Side-chain replacements in a minibinder against an Enterococcus DUF58 protein

The target is a DUF58 domain-containing protein from Enterococcus.

Target sequence: MILTNKPQEVQVLWQPKERGFHEALTVIFTAYDSLGLFRKRTRRELSFPVTVLPAFHKTQAETLQRVLEKKQQLNAYQKGLDFREHRSYRPGDSFNRIDWKLSAHSQEWLYREYEYQEEEYSPLLCFWGSPNLKFDHLLDLYFSLWHLRKEKQPELLILGDRIFHGKDPGYTYFASLNAGDEKTFLAHLKKQAKKQIVLFIPAHSPEVSEAVETLSKDRTVYLVYFAEKQIMIQEKDKVCSLPGGEWIDD

Starting binder sequence: DELMQAQLGNLINLMRHIAERLPDKSVIVDPANGYIIIEVPKGEEDKVMKAIEESVEEVKEELKQ

Modelled complex:
């Protein structure tokens, strides 16, 4: 008697799907005939909530964070340190920091203390969620950067089929975000008071160009986008890429 | 860790409930590739399917709380 029995198995498949909320698990039952020559598979769908978040690209996000921080430091340095307060001169203070005009109105020398106002120069992280084939890749990068910086509570403006403005949308917010009508995006962005904006765009467009032109009149705008497989950072006419951390100027 | 819980937390909890209901079964889990495998002895198909269905319903009830 030549009979072989293979064990039956049940597979519960959570198959990776598009980003979003899903309500399905697949259960596959596999049975073989007694000779092991033929198999029959049946499948059953069970209702079960599955959340698919954007992909986390740690290395790319860490590199992007480092490059943006360097650019922000250079911008703050070029604009000088913000004055924080005056105090009376003390022996050992540098004479170069004495505010001679204000000291002339006072009976004592007044000393300027300079301090960098990090919160004033913290950027708005804006996602420009226009329809494009690169929408999901760009969202992966934006989500990855937000995840890395979450404890610092960066200010966010997420433009898509919904608008979020605040510091922490929660992880599941990113599961359901879809593209929106970019013709409305500039109006939302113009309401923001931040002096520096990091603007993630899935592609250049007339609307993006109008936004950059308008906003650059009174603030610094960094564009972040993909060109082929490279992350690009653009400020005005200066363009950089992130392949291994080198920069490409125009 | 926080990201893993947000992304895979429901599936991890489901696997825990299945394992509790089927302590004598071999379970192979690969959440990154999106499947589990349970060996099912002859005659236990209905038991295994019921345990999976009950585990699904229990996790769904927990999410309402």
């Amino acid at each position: 008697m030549i009979l072989t029995n293979k064990p039956q198995e049940v597979q519960v498949l959570w198959q990776p799907k598009e980003r979003g909320f899903h309500e399905a698990l697949t259960v596959i039952f596999t049975a073989y005939d007694s000779l092991g020559l033929f198999r029959k598979r049946t499948r059953r769908e069970l209702s079960f909530p599955v959340t698919v978040l954007p992909a986390f690209h740690k290395t790319q996000a860490e590199t992007l964070q480092r490059v943006l921080e360097k650019k922000q430091q250079l911008n703050a340095y070029q604009k000088g340190l913000d004055f924080r307060e005056h105090r009376s001169y003390r022996p050992g203070d540098s004479f170069n920091r004495i505010d001679w005009k204000l000291s002339a109105h006072s009976q004592e020398w007044l000393y300027r203390e300079y301090e960098y106002q990090e919160e004033e120069y913290s950027p708005l992280l804006c996602f420009w969620g226009s329809p494009n084939l690169k929408f999901d890749h760009l969202l992966d990068l934006y989500f990855s950067l937000w995840h890395l910086r979450k404890e610092k509570q960066p200010e966010l403006l997420i433009l898509g089929d919904r608008i979020f403005h605040g510091k922490d949308p929660g992880y599941t917010y990113f599961a359901s975000l879809n593209a929106g009508d970019e013709k409305t995006f500039l109006a939302h962005l113009k309401k923001q008071a931040k002096k520096q904006i990091v603007l993630f765009i899935p592609a250049h467009s007339p609307e993006v160009s109008e936004a950059v032109e308008t906003l650059s009149k009174d603030r610094t705008v960094y564009l972040v986008y993909f060109a082929e497989k490279q992350i690009m950072i653009q400020e005005k006419d200066k363009v950089c890429s992130l392949p291994g951390g080198e920069w490409i100027d125009d | 860790d926080e990201l893993m819980q947000a992304q895979l937390g429901n599936l991890i909890n489901l696997m825990r409930h299945i394992a509790e209901r089927l302590p004598d079964k071999s379970v192979i889990v690969d959440p990154a590739n999106g499947y589990i495998i349970i060996e099912v002895p002859k005659g236990e198909e209905d038991k295994v399917m019921k345990a999976i269905e009950e585990s699904v319903e229990e996790v769904k009830e927990e999410l309402k709380q």

All structures here are computed, and every gain or loss of binding is a prediction rather than a measurement.

The first mutant carries I37L and V40Y, both in the binder's second strand, and predicted binding is improved. L37 keeps the contact with target E9 and adds Q11. Y40 retains the backbone hydrogen bond to target Q8, while its larger side chain reaches beyond E9 and V10 to Q8 and F29. Wider coverage of the target's strands probably helps, though either replacement could be responsible. This mutant becomes the parent.

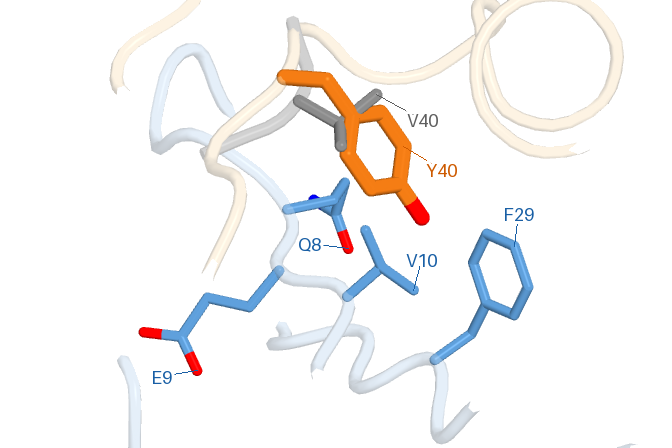
V40Y beside target Q8, E9, V10 and F29, with the old side chain gray, the new one orange and target residues blue. In every panel, a dashed line is a polar contact in that particular model; the text follows the consensus of the predictions, so the two can differ.

With A6D in the first helix and Y35F in the second strand, the design ranks far worse than the parent. A6 rests against target Y171, whereas D6 finds no lasting partner. The binder shifts, taking position 35 from target L13 to W14, T26 and I28. A charge may be unwelcome against the Y171 ring, but its effect is not isolated.

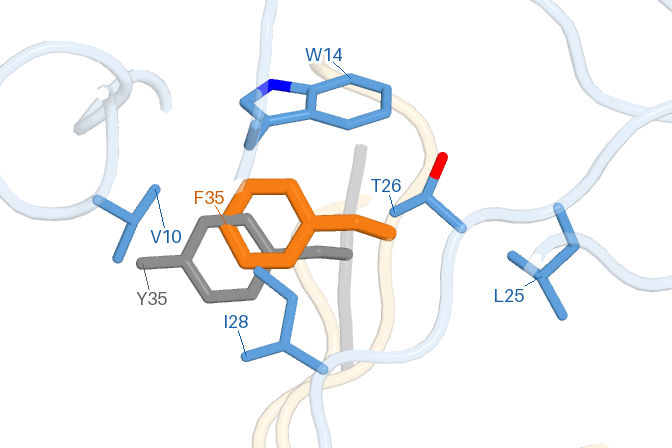
Y35F with target W14, T26 and I28, the old binder overlaid on the new pose.

Pairing A6E with E45L, in the second helix, reduces predicted binding. The new side chains keep their respective target partners, Y171 and F29, but binder Y40 loses target F29 and binder I52 loses target V27. The cost may lie in this loosened packing, or again in an acid at position 6.

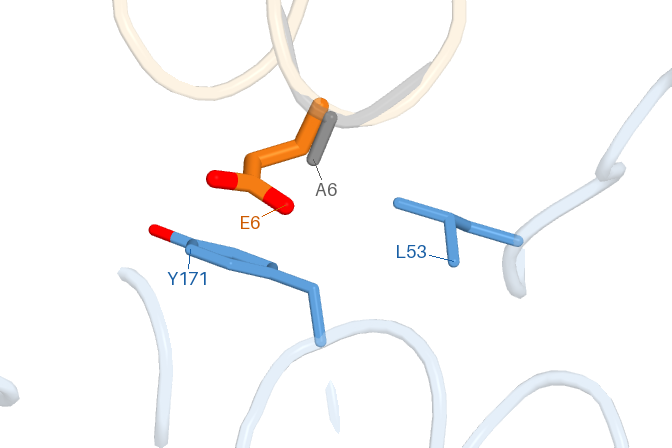
A6E beside target L53 and Y171.

The loop replacement P31T, together with G34I in the second strand, is predicted to be very harmful. P31 only grazes target W14, T31 has no stable contact, and I34 keeps the backbone hydrogen bond to W14. These contacts do not explain the loss. Proline and glycine may support a local backbone shape that branched residues adopt poorly.

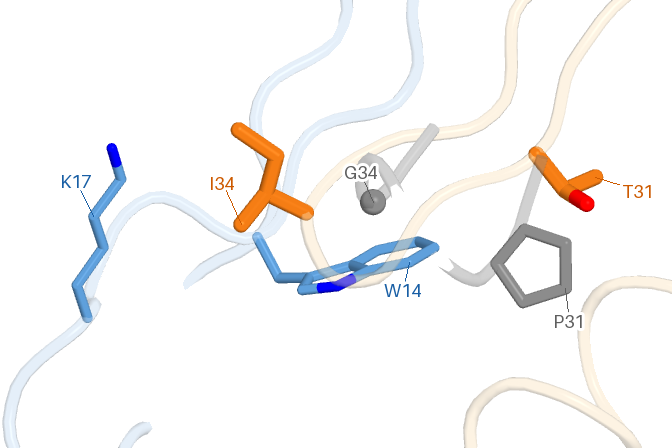
G34I and P31T near target W14 and K17.

A mutant with Q7Y in the first helix and E39S in the second strand ranks worse. Y7 still lies against target L53, but its hydrogen bond goes to the backbone of P54 instead of L53. S39 removes a negative charge near target E9 and makes only glancing contact. Any relief from repulsion seems to be outweighed, perhaps by a poorer fit of the tyrosine.

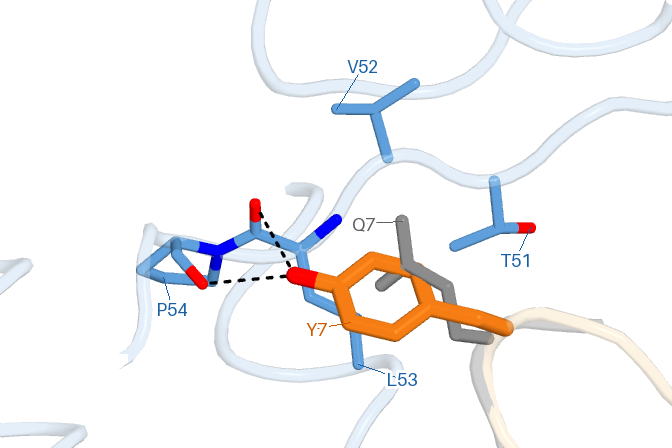
Q7Y alongside target T51, V52, L53 and P54.

Predicted binding falls when L14F, in the first helix, is combined with G34F. Where L14 touches target F48, F14 also reaches V12 and L25, and F34 preserves the backbone bond to target W14. Added contact therefore does not guarantee a better design; bulk at position 34 is one possible cost.

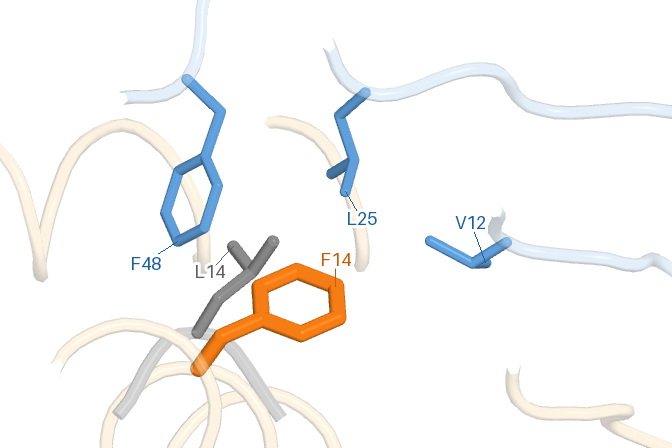
L14F among target V12, L25 and F48.

Y35E with L63A, near the end of the second helix, ranks far worse. Alanine gives up a faint contact with target P49, and the binder settles in a different position. E35 leaves target L13 for T26 and I28 and forms a salt bridge with R43, while binder L11 loses target F48 and binder Y40 loses target V10. The new charge pair apparently cannot compensate for the displaced packing.

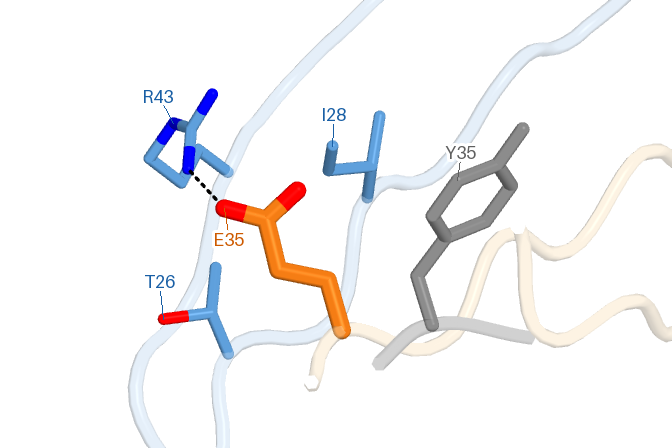
Y35E with target T26, I28 and R43, the old binder overlaid on the new pose.

Combining N10D in the first helix with Y40I is predicted to be harmful. D10 stays against target F48, but the binder moves, and I40 makes backbone hydrogen bonds with target T30 and Y32 in place of Q8. The tyrosine may help hold the strand in position, although the starting valine also pairs with Q8 and the new charge could contribute.

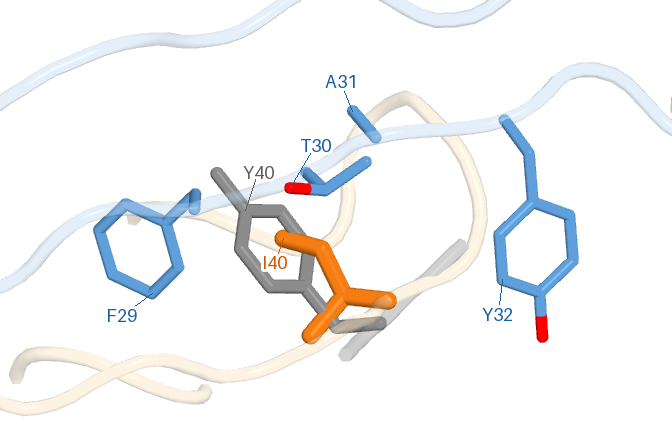
Y40I with target F29, T30, A31 and Y32, the old binder overlaid on the new pose.

Y40L and the loop replacement K42E together reduce predicted binding. Leucine keeps the backbone bond and all the target neighbours of the tyrosine, whereas E42 loses the lysine's contact with target Q8. That loss is a plausible cause, though leucine may also fill the site less well than a ring.

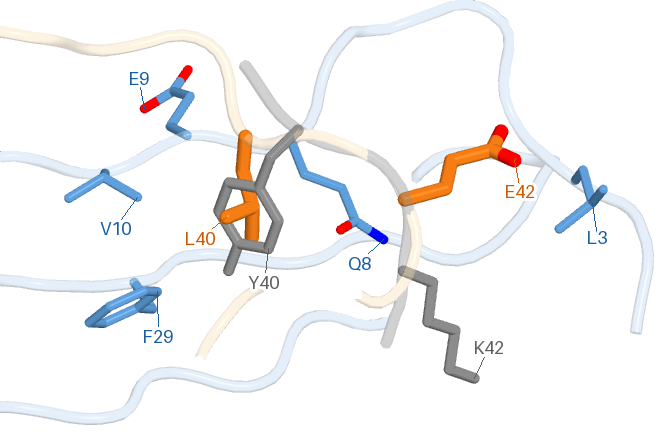
Y40L and K42E near target Q8, E9, V10 and F29.

The mutant bearing L37F and, in the second helix, V56N ranks far below the parent. F37 touches target E9 and Q11, as leucine does. N56 remains against target F48 and adds a hydrogen bond to the backbone of S47, while binder I52 loses target V27. Placing a polar amide against F48 may cost more than the bond returns.

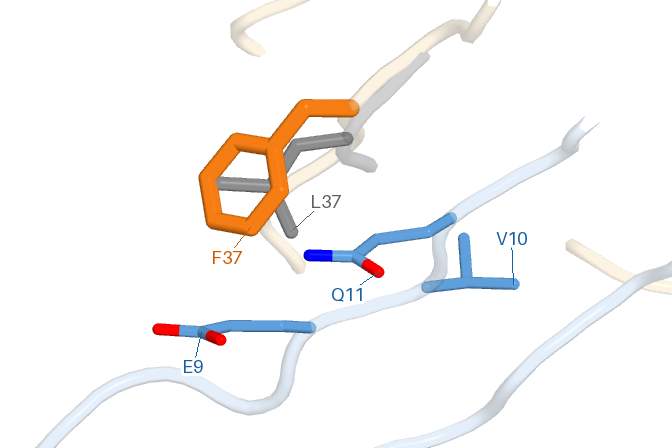
L37F beside target E9, V10 and Q11.

With E2R in the first helix and E53T in the second, predicted binding is sharply reduced. The glutamates' salt bridges, to target K150 and R44 respectively, both disappear. R2 pairs with target D140 instead, and T53 touches target L46. Binder L3 also loses target F143, H147 and Y171, which suggests that the damage extends to the nonpolar anchoring of the first helix.

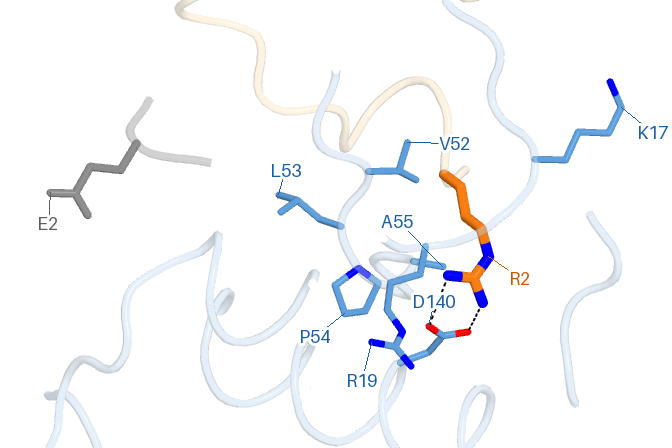
E2R with target residues including A55 and D140, the old binder overlaid on the new pose.

G34A with Y35E leaves predicted binding essentially unchanged, and the parent is retained. A34 packs against target W14 in place of the glycine's backbone bond. E35 stays on target L13 and adds a hydrogen bond to Q11. Glutamate can thus be tolerated here, so the earlier loss with Y35E may owe more to L63A or to that particular combination.

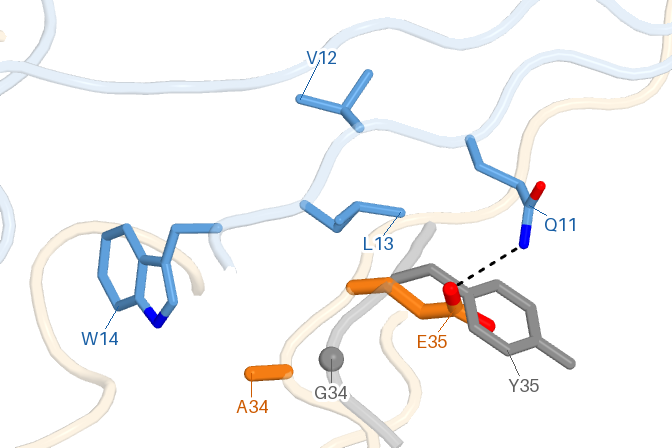
Y35E and G34A along target Q11, V12, L13 and W14.

L8I and L11Y, both in the first helix, give a mutant that ranks worse. Both leucines touch target W14, and L11 also meets F48. Afterwards the binder sits differently, with I8 lacking a steady partner and Y11 lying against target L25. Leucine's shape probably suits the space between the target's aromatic rings better.

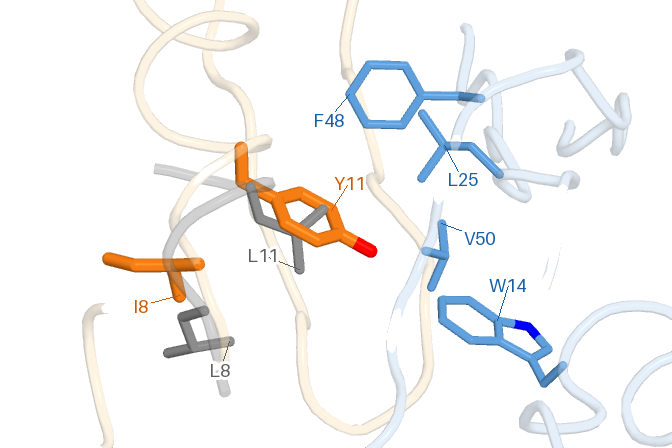
L11Y and L8I with target W14, L25, F48 and V50.

V29F in the first strand, together with Y35K, is predicted to be helpful. Binder V29 has no consistent target contact, but the phenylalanine reaches target W14. K35 lies against target L13, as the tyrosine does. The new aromatic contact is the likelier source of the gain, although neither replacement is tested alone. Both pass into the new parent.

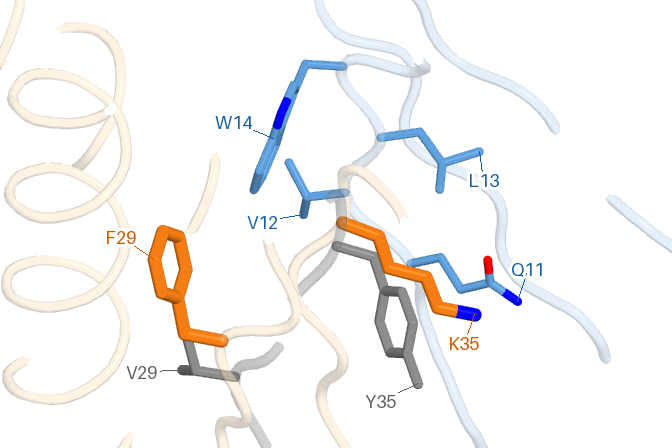
Y35K and V29F beside target Q11, V12, L13 and W14.

On this parent, E39F with E53W is predicted to be harmless but brings no gain, and neither is kept. F39 rests on target E9, where the glutamate only brushes Q8. W53 gives up the salt bridge to target R44 and scarcely reaches L46. The effects may cancel, or both may be small.

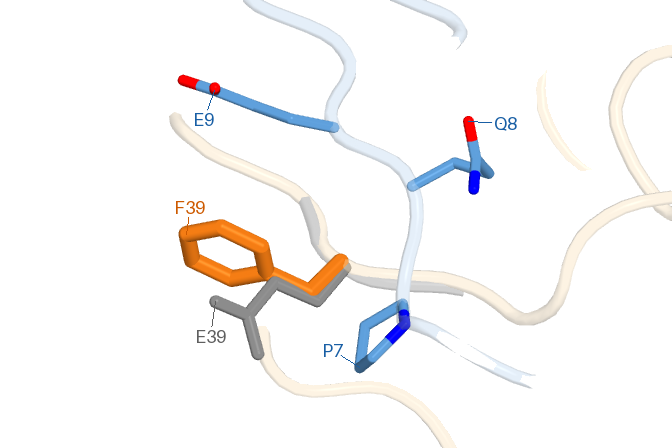
E39F near target P7, Q8 and E9.

The best design of the series carries V29F, Y35K, I37L and V40Y. It ranks far better than the start, and its interface is predicted with confidence.

Final binder sequence: DELMQAQLGNLINLMRHIAERLPDKSVIFDPANGKILIEYPKGEEDKVMKAIEESVEEVKEELKQ

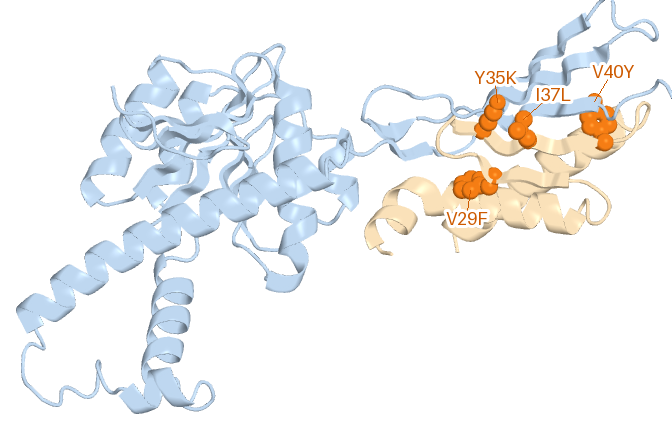
The whole final complex, with the target pale blue, the binder pale orange and the side chains that differ from the start as orange spheres.

The predictions favor a binder whose second strand pairs with the target's, through backbone bonds from binder positions 34, 36, 38 and 40 to target W14, V12, V10 and Q8. Aromatic side chains suit both ends of this pairing: tyrosine at binder position 40 against target V10 and F29, and phenylalanine at binder position 29 against target W14. Binder position 34 fares best when small, leucine suits 37, and 35 accepts tyrosine, lysine or glutamate when contact with target L13 survives.

In the helices, the favored side chains are largely nonpolar. Binder L3 and A6 meet target Y171, binder L11, L14, V56 and V59 surround target F48, and binder M49 and I52 cover target V27. Binder E2 and E53 pair with target K150 and R44, though the latter bridge appears dispensable.

Because the replacements come in pairs, cautions about single positions are inferences. The predictions argue against acids at binder positions 6 and 42, charge reversal at 2, bulk at 34 and a polar residue at 56, and against contacts gained by moving the binder off its strand pairing.